# Shaping an antibody against a BrnT family toxin

A tryptophan sits on a strand of this bacterial BrnT family toxin, just past a loop crowded with aspartates and glutamates. Together they form part of the site for our binder, the paired heavy and light variable domains of an antibody. Every structure and outcome here is a computer's prediction, not a laboratory measurement.

The target: MELVFEWDPEKERENIEKHGVDFEAAERIFFDYCRMERYDDDSSEDEDRWQTMGEFDDVLFVVFTERGNAIRIISARIAEPFERRIYYGNSETHGWQRVNP

The starting antibody: VH: QVQLVQSGGGVVQPRRSLRLSCAASGFTFSNYAMHWVRQAPGKGLEWVAVILAATLTPYYADSVKGRFTVSRDNSKNTLYLQMNSLRAEDTSVYYCARKRDSSDPSGPGNNGLDTWGQGTLVTVSS VL: QPVLTQPPSASGSPGQRVTISCSGSSSNIGSYGVNWYQQLPGTAPKLLIYSNNKRASGVPDRFSGSKSGTSASLAISGLQSEDEAVYYCAARDKSSGPYIVFGGGTKLTVL

The two are predicted to dock like this:
Amino acid sequence: MELVFEWDPEKERENIEKHGVDFEAAERIFFDYCRMERYDDDSSEDEDRWQTMGEFDDVLFVVFTERGNAIRIISARIAEPFERRIYYGNSETHGWQRVNP
Amino acid sequence: QVQLVQSGGGVVQPRRSLRLSCAASGFTFSNYAMHWVRQAPGKGLEWVAVILAATLTPYYADSVKGRFTVSRDNSKNTLYLQMNSLRAEDTSVYYCARKRDSSDPSGPGNNGLDTWGQGTLVTVSS
Amino acid sequence: QPVLTQPPSASGSPGQRVTISCSGSSSNIGSYGVNWYQQLPGTAPKLLIYSNNKRASGVPDRFSGSKSGTSASLAISGLQSEDEAVYYCAARDKSSGPYIVFGGGTKLTVL
């Protein structure tokens, strides 16, 4: 495997408390062949951030950034019904693209 | 020391294809997102594409989406731009550029392109 | 029309201070850091300023940047003949289209 992951353990604890999703589960969605990705216009200020959706048991919504060649996981949650419909849909919308077209 | 050396430009007819190369040296290529920026003769700079460092996900300007493909080969320290269905308005000097690493200790600055190649001219003429 | 607006030209005499403005909107300069590039005749652009006011490696401290609201400014003090170039501002933009938007460029002439 070529992917490298990192995260802040304090942020993971907060994320588990808030969303019930740990970052090891978030890591798993990056191996989903059907994964989607887009730039995070809402949370990108001093650093570029991306949103991604992939399936690990459920469809997860993950925010990440890049630090060198590492994927830094920032937050993770279960996708909302609208987001799940985009993930299972056949066309890219609102900036979402498949990483394996 | 840090260097980007470009090749692959030239004169082509409309609707033909061309592939540009950008060879990196003096830094750990796989740690950096890489960009293409173009400049039409006598005009300003226009962003074209980026390929991310960790996920390798490409992103494109609307003007080239569906026609251009950015890729990289980290084992060869080389960035590529495959340009298909070329049009007269694609005539430009094409620059490759390295995005500043966000883990740089001098602080965040995610959009700065801190190293540029020398540029290569692509002319699309009928 | 460029998304970021710069005056097309500027001028100054050696030793003087010149400023170059860059006007944008809440979708770009108002939300993201501003970068400045210098392009000497016949050469590739060179990063001067990133994150509004931080100098790139090797850039003399007579170059400085600032940002207020949706506008940014590049200042060059102690103007020298080798400063004659085109200067571009750049930023991320939230609207659809390019990942980076550039200003139209300002041609600086040293008199």

Numbering runs sequentially along each chain, without an antibody numbering scheme. Antibody residues are marked heavy or light, and unmarked residues are the target's. Initially, heavy CDR-H2 lies against Glu37, Trp50 and Glu66, while the light chain faces Tyr39 and the loop from Asp41 to Asp48. Each round alters the working design, the best so far, and is judged against it.

## Light Arg92→Tyr

After light Arg92→Tyr in CDR-L3, how well does the antibody bind? Less well, by prediction.

The arginine rests on Tyr39 and forms a salt bridge with Asp41. Tyrosine keeps the Tyr39 contact and hydrogen-bonds to Asp48, but a neutral ring seems a poor replacement for a positive charge among these acids. Arginine stays.

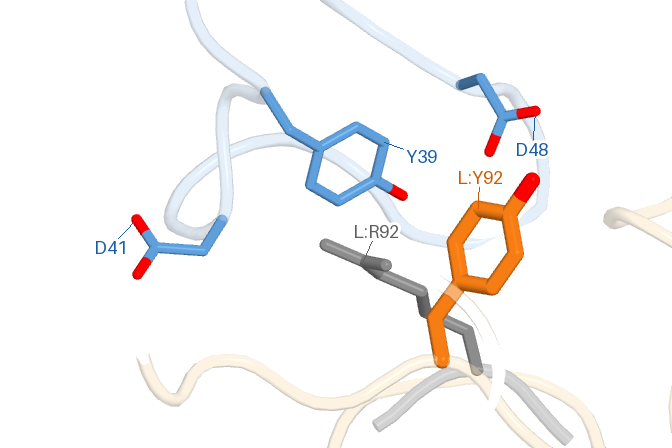
Light Arg92→Tyr beside Tyr39, Asp41 and Asp48, with the old side chain gray, the new one orange and the target's residues blue. Here and below, any dashes link polar atoms that lie close in one sampled model; only those that persist from model to model count as bonds in the text.

## Light Tyr32→Lys

What is the verdict on light Tyr32→Lys in CDR-L1? It is predicted to be highly beneficial.

Tyrosine merely leans on Ser44, whereas lysine hydrogen-bonds to the backbone of Asp41 and Ser44. A flexible, positive side chain plausibly suits this acidic loop. Nearby, light Arg92 gives up Asp41, and heavy Asn110 gains a backbone hydrogen bond with Asp46. The lysine joins the working design.

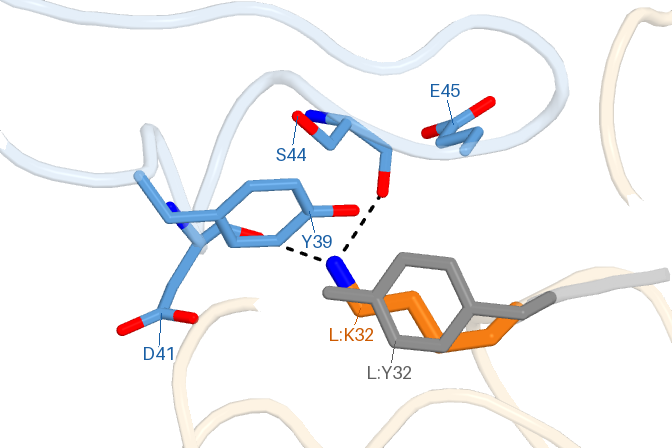
Light Tyr32→Lys with Tyr39, Asp41, Ser44 and Glu45.

## Light Asp93→Lys

Is light Asp93→Lys in CDR-L3 likely to gain or lose affinity? It is expected to lose some.

Both side chains only graze Asp41, so the new charge finds no partner. Hydrogen bonds shift elsewhere, with heavy Tyr59 trading Glu37 for Trp50, but the contacts offer no clear cause. Aspartate remains.

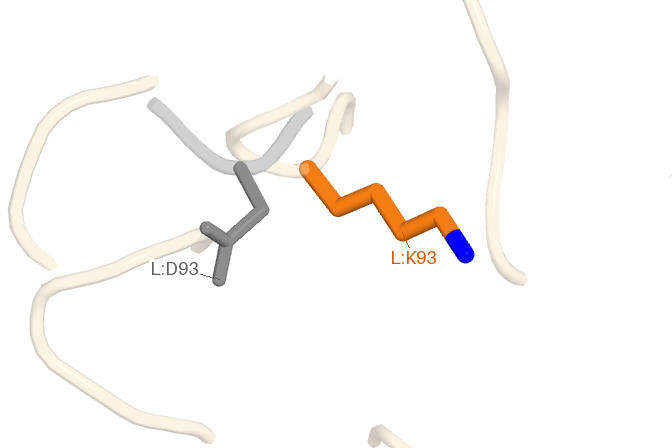
The site of light Asp93→Lys, with no target residue near enough to draw.

## Heavy Lys99→Arg

How does the antibody fare after heavy Lys99→Arg in CDR-H3? Its predicted binding is far weaker.

Lysine lies against Asp48 and forms a salt bridge with it. Arginine reaches both Asp48 and Glu66, yet heavy Ser102 loses its hydrogen bond to Arg67 and light Gly97 loses its own to Asp41. The bulkier group may unsettle the surrounding loops. Lysine is retained.

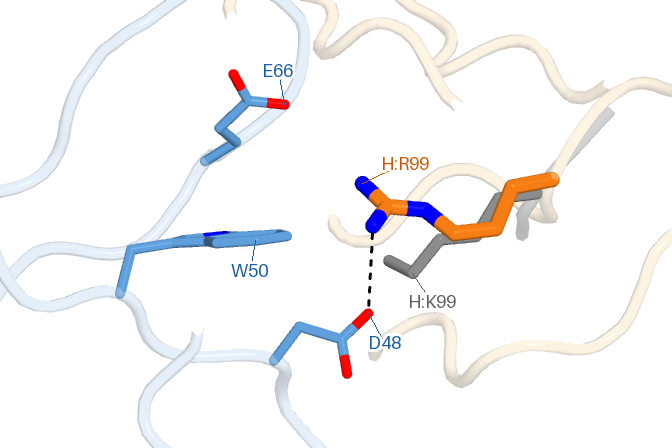
Heavy Lys99→Arg among Asp48, Trp50 and Glu66.

## Light Arg92→Met

What should we make of light Arg92→Met? The prediction is strongly detrimental.

By now this arginine pairs with Asp48. Methionine packs against Tyr39 and Asp48 but cannot form a salt bridge. Like tyrosine, it offers contact without charge, which suggests that the charge matters here. Arginine stays.

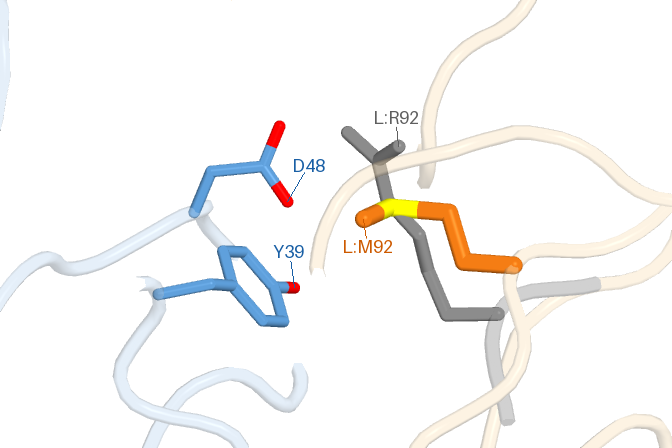
Light Arg92→Met next to Tyr39 and Asp48.

## Light Ser95→Gly

Does light Ser95→Gly in CDR-L3 raise or lower affinity? It is predicted to raise it.

Serine has no lasting contact with the target. Glycine's backbone hydrogen-bonds to Asp41, taking over from light Gly97. Light Lys94 also gains a salt bridge with Asp42, and light Gly33 a backbone bond with Glu45. Glycine's flexibility may let the loop settle closer, and it is carried forward.

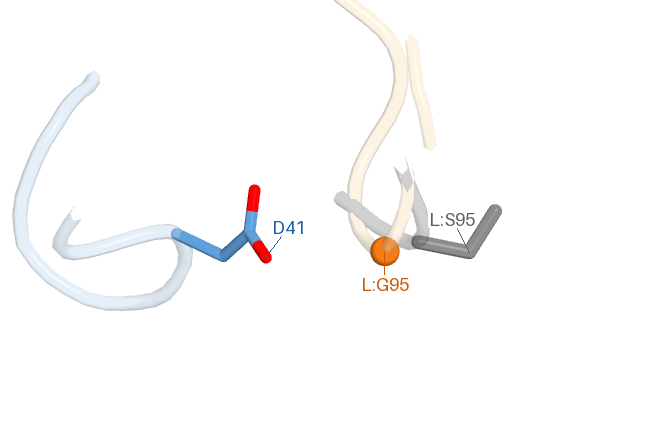
Light Ser95→Gly beside Asp41.

## Light Gly97→Pro

With light Gly97→Pro in the same loop, how well does the design bind? Less well than before, as modelled.

Glycine brushes Tyr39 and Asp41, while proline makes no steady contact. The recently gained links to Asp42 and Glu45 disappear too, perhaps because proline's ring restricts the loop's shape. Glycine remains.

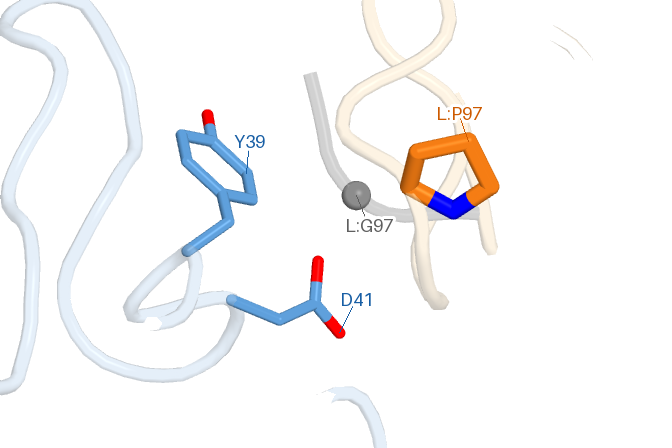
Light Gly97→Pro near Tyr39 and Asp41.

## Heavy Asn110→Gly and light Gly33→Ser

What is the verdict on heavy Asn110→Gly in CDR-H3 together with light Gly33→Ser in CDR-L1? The pair is predicted to be beneficial.

Heavy Asn110 has only slight contact with Asp46 at this point, whereas glycine bonds to it through the backbone. Light Ser33 keeps the backbone link to Glu45 and adds hydrogen bonds to that backbone and to Asp46. Heavy Asn111 now engages Asp46 and Asp48. Small residues seem to let both chains close around Asp46, though neither substitution can be credited alone. Both enter the working design.

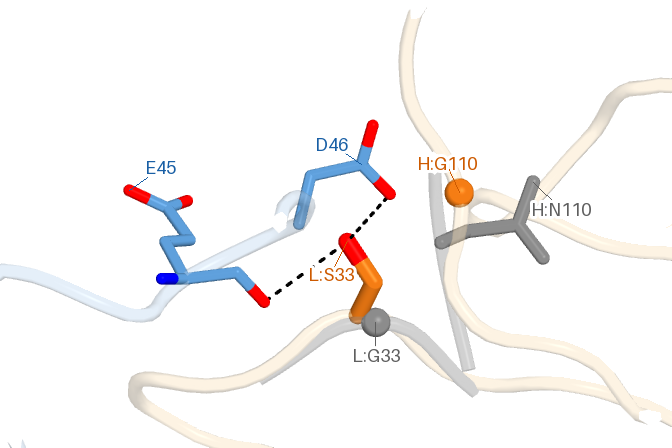
Light Gly33→Ser and heavy Asn110→Gly with Glu45 and Asp46.

## Heavy Asn31→Ser

Is heavy Asn31→Ser in CDR-H1 likely to change affinity? Predicted affinity holds.

Serine still touches Gly68 but loses asparagine's hydrogen bond to the Asn69 backbone, which apparently contributes little. The working design is unchanged.

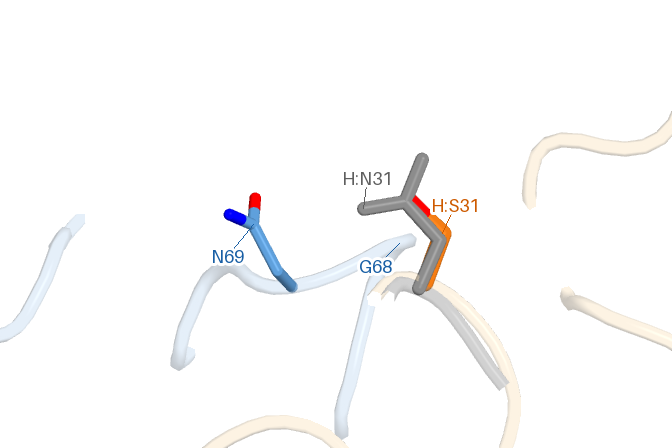
Heavy Asn31→Ser by Gly68 and Asn69.

## Heavy Pro58→Ser and heavy Asp101→Asn

After heavy Pro58→Ser in CDR-H2 and heavy Asp101→Asn in CDR-H3, how good is binding? It is expected to be about the same.

Heavy position 58 still bonds to Gln97 through its backbone, and heavy position 101 still bonds to the backbone of Gly68. Neither contact appears to need the original side chain. The pair is not adopted.

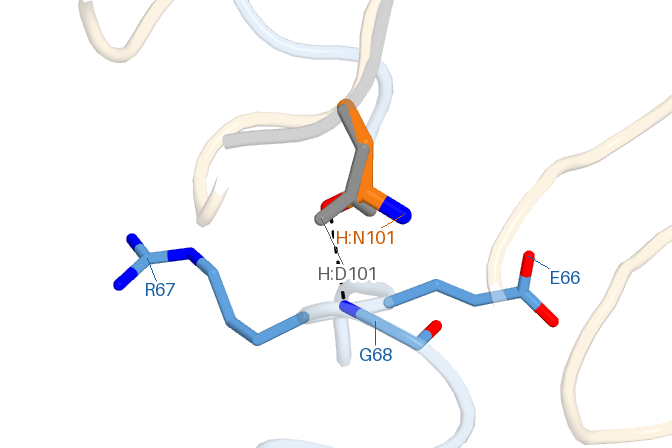
Heavy Asp101→Asn alongside Glu66, Arg67 and Gly68.

## Heavy Leu52→Glu and light Ser31→Arg

How should we judge heavy Leu52→Glu in CDR-H2 combined with light Ser31→Arg in CDR-L1? They are predicted to be very detrimental.

Leucine packs against Trp50 and Glu66. Glutamate keeps the Trp50 contact but brings its negative charge close to Glu66. On the light chain, a serine that skims Ser44 and Glu45 becomes an arginine paired with Asp42. Repulsion from Glu66 is a plausible cause, although the substitutions are not tested separately. Both are dropped.

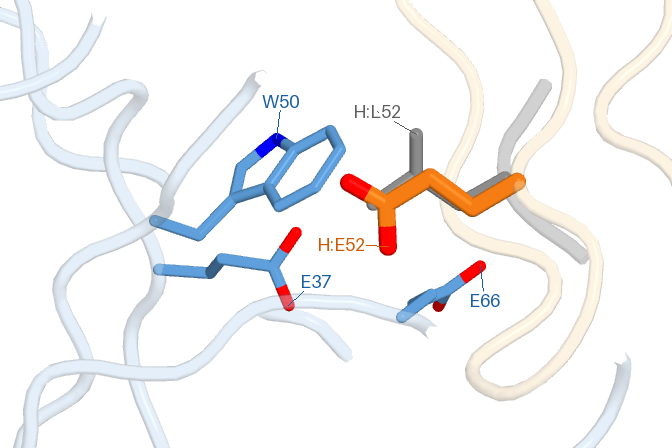
Heavy Leu52→Glu among Glu37, Trp50 and Glu66.

## Light Ser96→Ala

Would light Ser96→Ala in CDR-L3 gain or lose affinity? Neither, according to the prediction.

Each residue scarcely reaches Asp41, so the hydroxyl seems to do little at the interface. Serine stays.

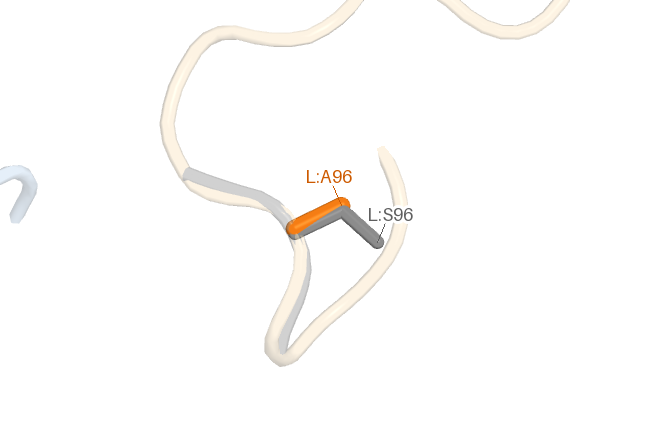
The site of light Ser96→Ala, with no target residue in drawing range.

## Light Lys94→Arg

How well does the antibody bind with light Lys94→Arg in CDR-L3? About as well as before, in the model.

Both residues lie against Asp41 and form a salt bridge with Asp42. Arginine adds a hydrogen bond to the Asp41 backbone without evident benefit, so either positive side chain seems to serve. Lysine is kept.

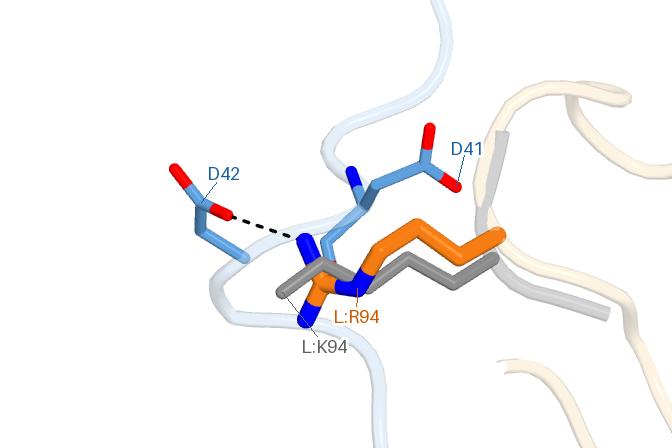
Light Lys94→Arg with Asp41 and Asp42.

## Heavy Gly110→Ser

And the verdict on heavy Gly110→Ser? Its predicted effect is neutral.

The backbone bond to Asp46 fades to a light touch, while light Arg92 regains a hydrogen bond to Tyr39. The lost bond may be dispensable, or the new one may offset it. Glycine remains.

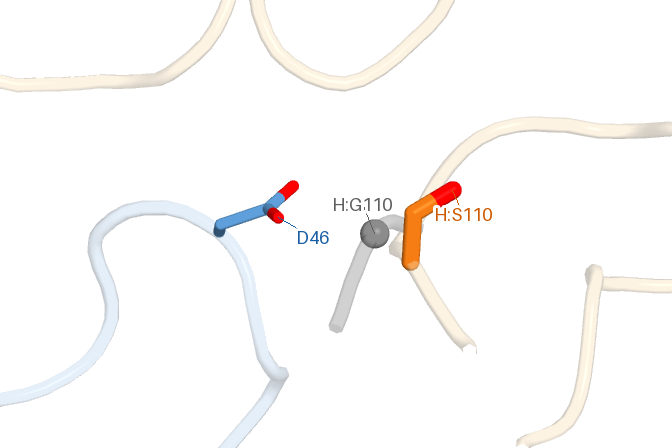
Heavy Gly110→Ser beside Asp46.

## Heavy Asp101→Thr

Does heavy Asp101→Thr move affinity either way? It is expected to stay about level.

Threonine, like aspartate and asparagine, hydrogen-bonds to the Gly68 backbone, suggesting that a small polar group is enough. Links from heavy Gly110 to Asp46 and light Lys94 to Asp42 lapse without apparent cost. Aspartate stays.

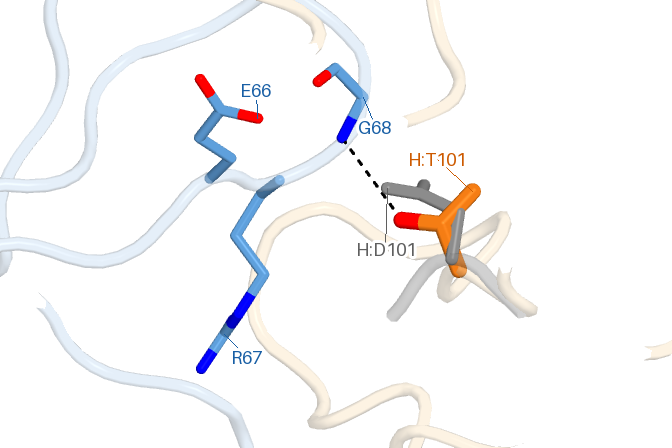
Heavy Asp101→Thr near Glu66, Arg67 and Gly68.

## Heavy Pro58→Leu

Where does heavy Pro58→Leu leave binding? Much where it was, by prediction.

The bond to Gln97 survives, as it does with serine, presumably because it uses the backbone. Heavy Ser103 gains contact with Arg67, while contacts with Glu37, Arg38 and Asp42 drop away elsewhere. Proline is retained.

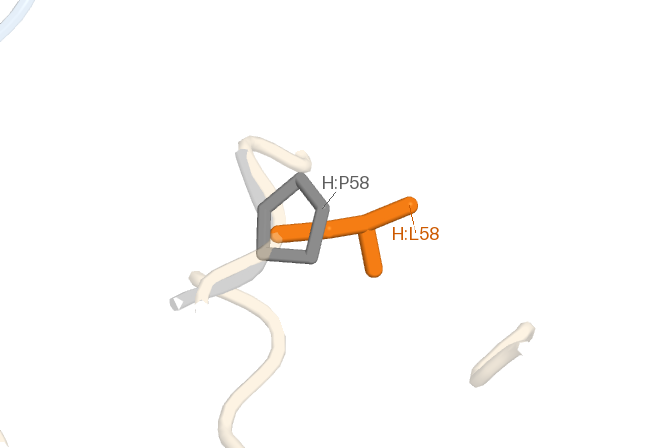
The site of heavy Pro58→Leu, with no target residue close enough to show.

## The resulting design

The best design carries light Tyr32→Lys, light Gly33→Ser, light Ser95→Gly and heavy Asn110→Gly. It is predicted to bind far better than the starting antibody, with a confidently modelled interface.

Its sequence: VH: QVQLVQSGGGVVQPRRSLRLSCAASGFTFSNYAMHWVRQAPGKGLEWVAVILAATLTPYYADSVKGRFTVSRDNSKNTLYLQMNSLRAEDTSVYYCARKRDSSDPSGPGGNGLDTWGQGTLVTVSS VL: QPVLTQPPSASGSPGQRVTISCSGSSSNIGSKSVNWYQQLPGTAPKLLIYSNNKRASGVPDRFSGSKSGTSASLAISGLQSEDEAVYYCAARDKGSGPYIVFGGGTKLTVL

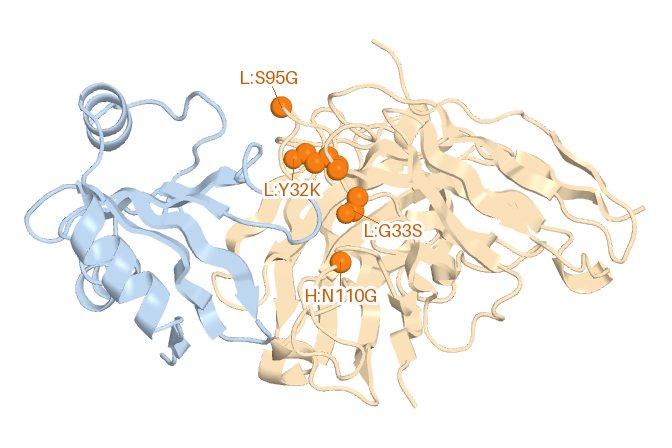
The whole final complex, with the target pale blue, the antibody pale orange and side chains that differ from the start as orange spheres.

## What this target wants

Along the acidic loop, the predictions favor well-placed positive charges: lysine at light 32 for the Asp41 and Ser44 backbone, arginine at light 92 for Asp48, and lysine or arginine at light 94 for Asp42. They also favor small residues that leave room for hydrogen bonds: glycine at light 95 and 97, and serine at light 33 combined with glycine or serine at heavy 110.

On the strands, heavy CDR-H2 carries the modelled interface. Nonpolar heavy Leu52 covers Trp50, while heavy Thr55, Thr57 and Tyr59 offer hydroxyls to Glu37. Heavy positions 31, 58 and 101 and light 96 tolerate the alternatives tried.

The predictions argue against neutral replacements for light Arg92, proline at light 97 and, less certainly, an acid at heavy 52 beside Glu66. They also disfavor lysine at light 93 and arginine in place of heavy Lys99, so even against this acidic site, a positive side chain appears to help only where it fits.